# Side-chain changes in a minibinder against a halobacterial output domain

The target was a halobacterial output domain-containing protein from Natrialbaceae, and the sequence used may represent a single domain of it. Its site centred on a short loop, L48, P49 and P50, flanked by helical segments bearing P45, I46 and E47 on one side and L51, Y52 and D53 on the other. S30, L31, I34, E35, D58 and the strand residue Y81 completed the surface.

Target sequence: MEPEPRLNATAGSSSPTSVHHDFSGSQTASLAVIETVAAVSRMDPIELPPLYDVINPDALNTLFEPHERRTDSELRIEFSYNGFDIVVREGPEVVVRLED

Starting binder: SSLREIAYELYNESKELIRSGKYDELLDFLRERIEKAKSIKEAILVIKMIAHVGLIMALLPEGKDEKYMKELEKIKAEAFKKLDRLEEKEKKQ

Modelled complex:
Amino acid sequence: MEPEPRLNATAGSSSPTSVHHDFSGSQTASLAVIETVAAVSRMDPIELPPLYDVINPDALNTLFEPHERRTDSELRIEFSYNGFDIVVREGPEVVVRLED
Amino acid sequence: SSLREIAYELYNESKELIRSGKYDELLDFLRERIEKAKSIKEAILVIKMIAHVGLIMALLPEGKDEKYMKELEKIKAEAFKKLDRLEEKEKKQ
Repeated sequence: MEPEPRLNATAGSSSPTSVHHDFSGSQTASLAVIETVAAVSRMDPIELPPLYDVINPDALNTLFEPHERRTDSELRIEFSYNGFDIVVREGPEVVVRLED
Repeated sequence: SSLREIAYELYNESKELIRSGKYDELLDFLRERIEKAKSIKEAILVIKMIAHVGLIMALLPEGKDEKYMKELEKIKAEAFKKLDRLEEKEKKQ
């Protein structure tokens, strides 16, 4: 039982590693995406490519604004950004996982 | 200048000004670039950079100051007005 590096990218043994970030409160969806991707990639946010190149941040923020929710709605937005698969969904939360 | 060169300048200069904490100069740079924009495509590039800068500054202690965030919103509004004027010019041609 030796301590080992904490990398979860063991092929064929489990689901791909993903990071989940709840962004309820005053954080916008776009800000949550940037913050989570910067943390996962170990990049300064300043070094990230513009989010607008892959999705309209204002539109994303509007979709996930705190407001009355429809009970039959299941909001989920998926896109690729900076080499990761991104999911933004009800919770609200951001899920980031490495692209194949 | 090509659109690719414009995009490089916007990204690299904005990044350097943020890294140096020169937020007033960053705002002046973005304001000047939208004032000088000559085409719809150029104005859209500037608008995209304003949005990106807003996200990055919101994560920085000094950059998220309400003064800077409010000024960025004003610059974004002026950028959309510039875009409207450029679109109106193309309709009249």

The 93-residue binder met this site mainly through helices 1 and 3. Each step mutated the best design so far, called the parent, and was compared with it. All structures and effects on binding were computed rather than measured, and may be mistaken.

## Helices 1 and 3 around the target loop

In step 1, H52V was far inferior to the parent by the score. Binder H52, in helix 3, had hydrogen-bonded to the backbone of target L48 and rested against P50. With valine, no reliable complex was predicted, plausibly because its short, nonpolar side chain cannot make that bond.

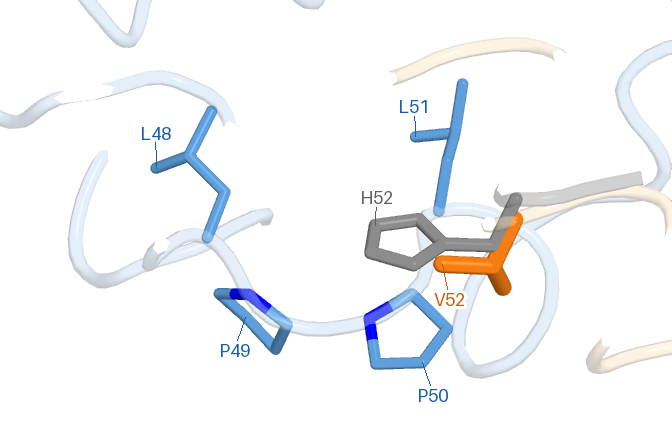
H52V overlaid on the parent's pose near target L48, P49, P50 and L51, with the old side chain gray, the new one orange and target residues blue. Throughout, dashed lines are the polar contacts of just the one model drawn; the description keeps to bonds found in a majority of the models.

Step 2 introduced K15N in helix 1 and gave an inferior score. The lysine had lain against target I46 and formed a salt bridge with E47. Asparagine still touched I46 and hydrogen-bonded to its backbone, while binder R19 and L55 gained packing. These gains apparently did not repay the lost charge pair.

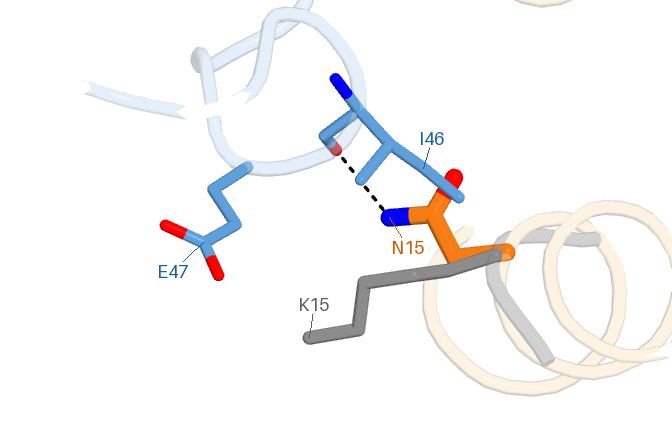
K15N beside target I46 and E47.

L59P, in step 3, was also inferior. At the far end of helix 3, the leucine had covered target L31, I34, E35 and P45, whereas proline reached only L31 and E35. Poorer coverage of this largely hydrophobic patch, perhaps with some helix distortion, was the likely cost.

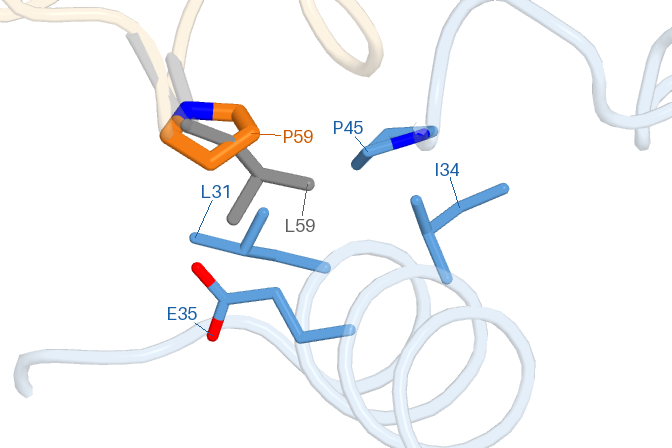
L59P with target L31, I34, E35 and P45.

I56P followed in step 4 and proved far inferior by the score. The isoleucine had sat against target P45 and I46, but the variant could not be placed with confidence. Proline lacks a backbone amide hydrogen, so it may have disrupted helix 3 as well as removing nonpolar bulk.

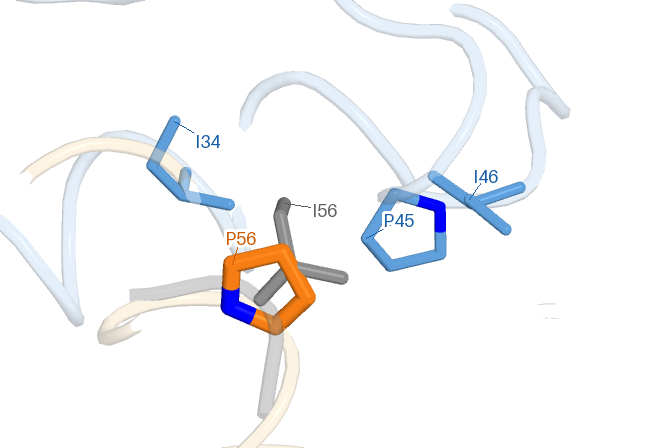
I56P overlaid on the parent's pose near target I34, P45 and I46.

Step 5 tested K15W, with a far inferior result. No dependable binding mode replaced the one in which lysine met target I46 and E47. Like asparagine, tryptophan offers the glutamate no positive charge, and its rigid ring may also have been hard to accommodate.

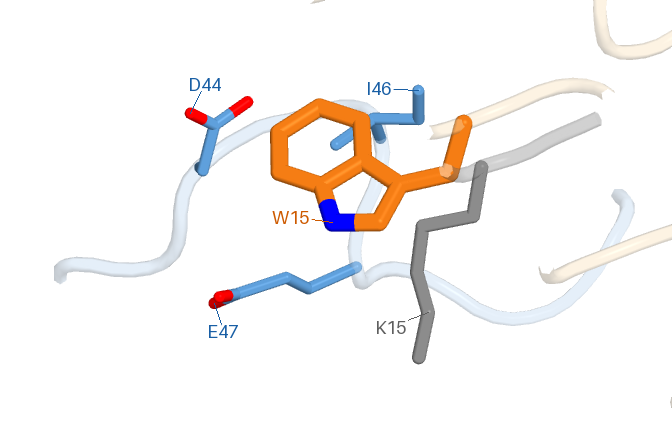
K15W near target D44, I46 and E47.

In step 6, M49W was superior by the score and was carried forward. The helix 3 methionine had only grazed target P50, while tryptophan packed on both P50 and I46. Binder R19 gained a salt bridge to target D44, binder K48 gained one to target D53, and binder H52 added packing on target L48. Binder Y11, however, lost its hold on target P50 and on the backbone of E47 and L48. The broad indole probably suited this nonpolar surface, although the wider rearrangement may also have contributed.

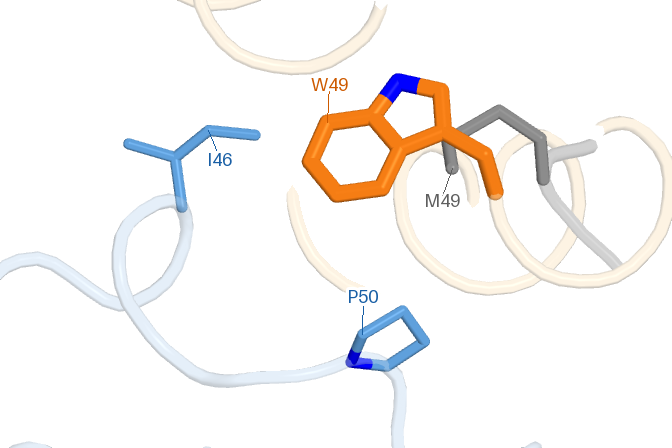
M49W with target I46 and P50.

## The length of helix 3 and the neighbouring charges

Step 7 combined K48Y/A51G/L55R, which scored as inferior to the new parent. Tyrosine kept the lysine's contact with target Y52 but not its salt bridge to D53, and glycine gave up the alanine's faint touch on Y52. Binder L55 had packed on target S30, I34 and L51; arginine met I34 and P57 instead. Binder H52 gained contact with target Y52 but lost its backbone hydrogen bond, and the W49 contact with target I46 and the R19 bridge to target D44 also disappeared. No single mutation could be held responsible.

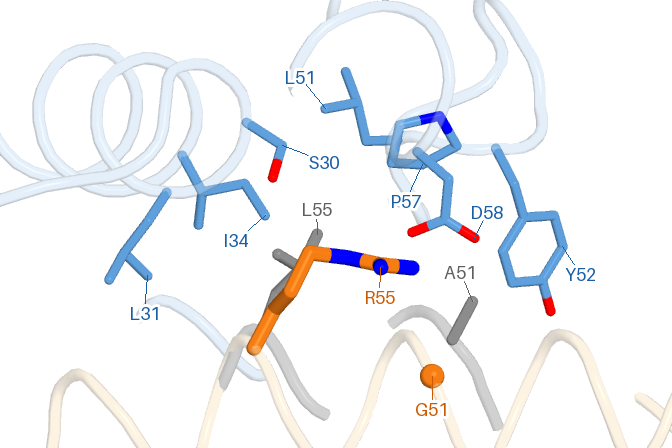
L55R and A51G near target S30, L31, I34, L51, Y52, P57 and D58.

K15D/K48A/A58P, in step 8, was far inferior and yielded no trustworthy complex. It removed the lysines paired with target E47 and D53, put a negative charge where E47 had met a positive one, and introduced proline where binder A58 had touched target L31. Charge repulsion and helix strain were plausible causes but were not separated.

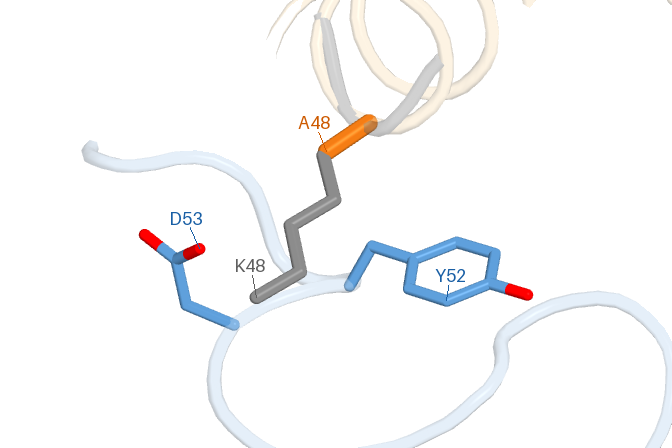
K48A overlaid on the parent's pose near target Y52 and D53.

The score for K48Q/L55M/A58G in step 9 was likewise far inferior, and the binder's placement became uncertain. Glutamine removed the charge facing target D53, methionine put a more flexible chain in the position facing I34 and L51, and glycine removed the methyl group against L31. These individually modest changes may have added up.

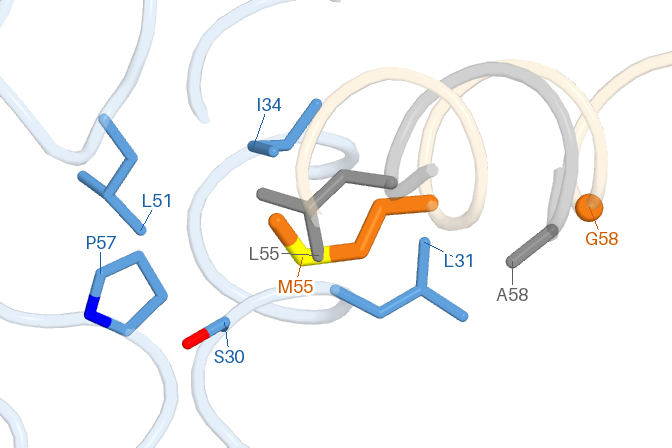
L55M and A58G near target S30, L31, I34, L51 and P57.

Step 10, R19L, produced an inferior design. From helix 1, the arginine had formed salt bridges with target D44 and E47, while leucine made no persistent contact. This acidic edge appeared to favor a long, positively charged partner.

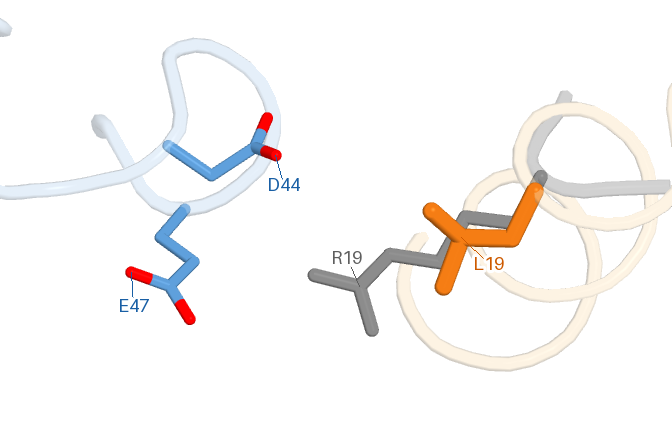
R19L with target D44 and E47.

## The loop backbone and the adjoining hydrophobic patch

With H52Q in step 11, the score was superior, and this variant became the parent. Histidine had bonded to the backbone of target L48 and packed on L48 and P50. Glutamine stayed against P50 but bonded to the backbones of P49 and L51. Its flexible amide can both donate and accept hydrogen bonds, which probably matched the loop better. Binder R19 exchanged its bridge to target D44 for packing on I46, and binder A51 settled against target Y52. W49 lost its contacts with target I46 and P50, so that packing was evidently not essential here.

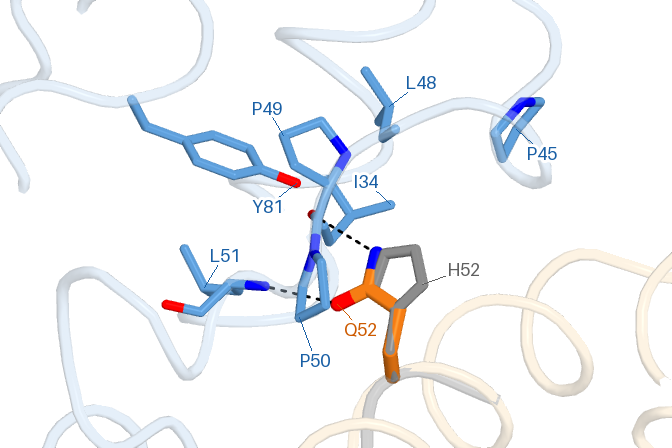
H52Q among target I34, P45, L48, P49, P50, L51 and Y81.

Step 12 made Q52I, which was far inferior by the score. Isoleucine could not reproduce the glutamine's bonds to target P49 and L51, and no convincing complex emerged. Together with the valine result, this suggested a need for hydrogen bonding at this position, although both residues are also beta-branched and might simply have fitted poorly.

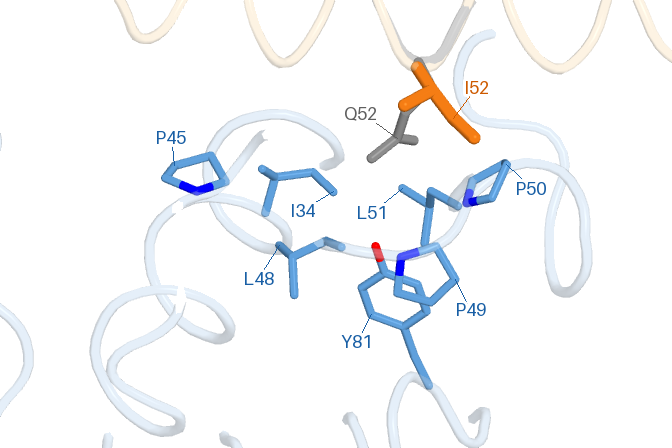
Q52I overlaid on the parent's pose near target I34, P45, L48, P49, P50, L51 and Y81.

L55N/I56V/L59K, in step 13, also came out far inferior, without a well-defined binding position. In the parent, binder L55 had covered target S30, I34 and L51, I56 had met target I46, and L59 had met target L31, E35 and P45. Making the leucines polar and shortening the isoleucine probably eroded the hydrophobic face as a whole, but the individual effects were unresolved.

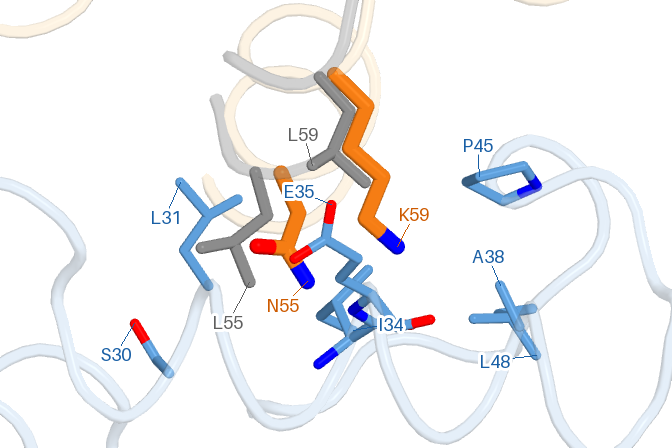
L59K and L55N overlaid on the parent's pose near target S30, L31, I34, E35, A38, P45 and L48.

## The remainder of helices 3 and 4

In step 14, I44L left the score essentially unchanged, and the parent was retained. Neither isomer at this helix 3 position made lasting contact with the target.

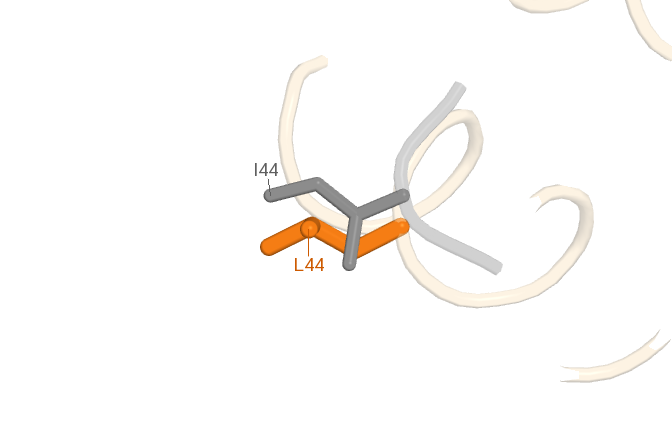
I44L, with no target residue close enough to be drawn.

E88K, in step 15, was comparable to the parent and was not kept. This helix 4 position lay clear of the target with either residue, so the reversed charge had no direct partner there.

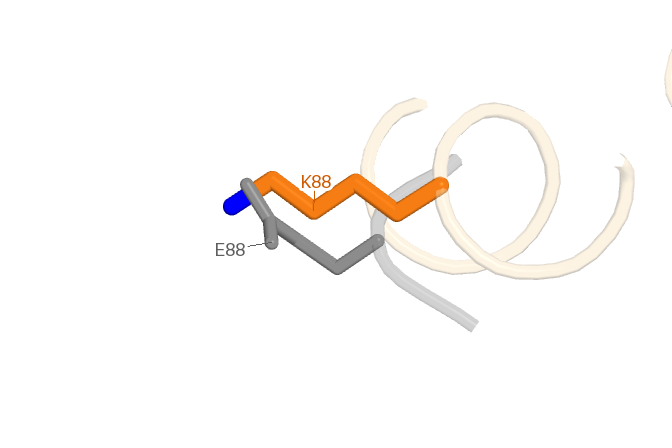
E88K, with no target residue within drawing range.

Step 16 tried E66S, which scored about level with the parent and was also set aside. Neither glutamate nor serine at this helix 4 site engaged the target steadily.

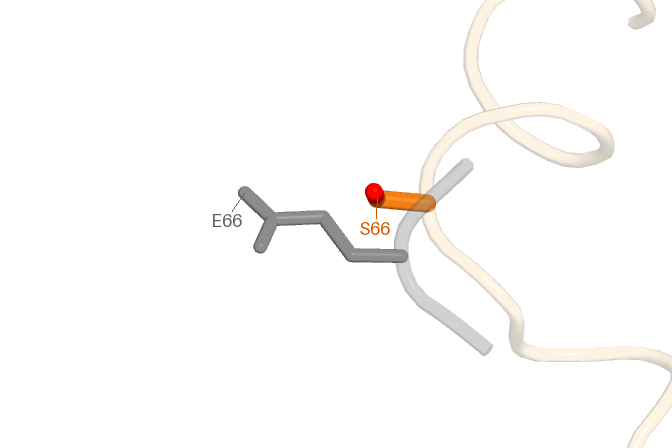
E66S, without any nearby target residue to show.

In step 17, I40S/I44L/V53T was superior by the score and was adopted. None of these helix 3 positions held a stable contact with the target before or after, and binder A51 lost its packing on target Y52. The contacts therefore did not explain the gain. Because I44L alone had been neutral, I40S, V53T or the combination presumably mattered, perhaps through the binder's own structure.

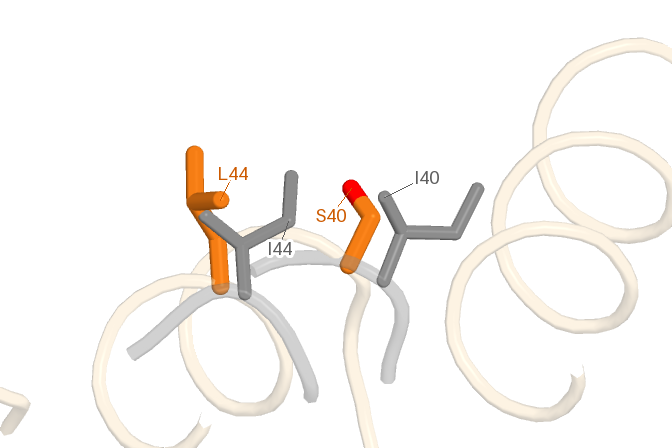
I44L and I40S, with no target residue near enough to appear.

## The complete interface

The best design carried I40S/I44L/M49W/H52Q/V53T. It was far superior to the starting binder by the score, and its interface was predicted with confidence.

Final binder: SSLREIAYELYNESKELIRSGKYDELLDFLRERIEKAKSSKEALLVIKWIAQTGLIMALLPEGKDEKYMKELEKIKAEAFKKLDRLEEKEKKQ

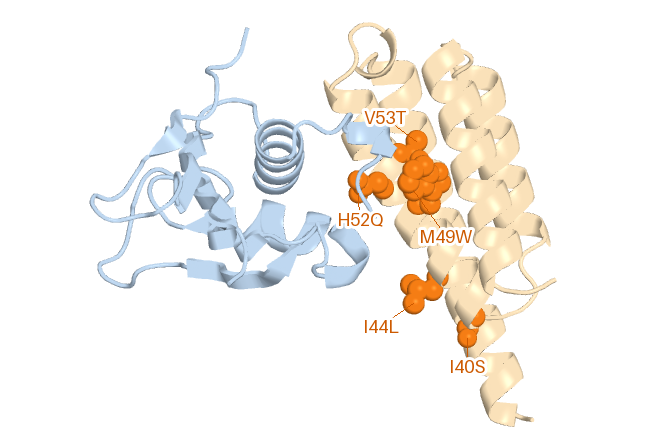
The whole final complex, with the target pale blue, the binder pale orange and side chains that differ from the start as orange spheres.

The predictions favored a polar anchor surrounded by nonpolar packing and edged with positive charge. At binder position 52, glutamine bonding to the backbone of target P49 and L51 was preferred over histidine. Aliphatic side chains at binder positions 18, 55, 56, 58 and 59 covered target L31, I34, P45, I46 and L51. Binder K15 and R19 paired with target E47, and K48 paired with target D53 while lying against Y52. Tryptophan was favored over methionine at binder position 49, although its direct contacts did not persist. From helix 4, K76 met target D58 and F80 met target Y52, but neither was varied.

The predictions argued against branched hydrophobic residues at binder position 52, proline at 56 or 59, and loss of positive charge at 15 or 19. They also disfavored removing the charge at 48 or making the hydrophobic face polar, though that evidence came only from combined mutations.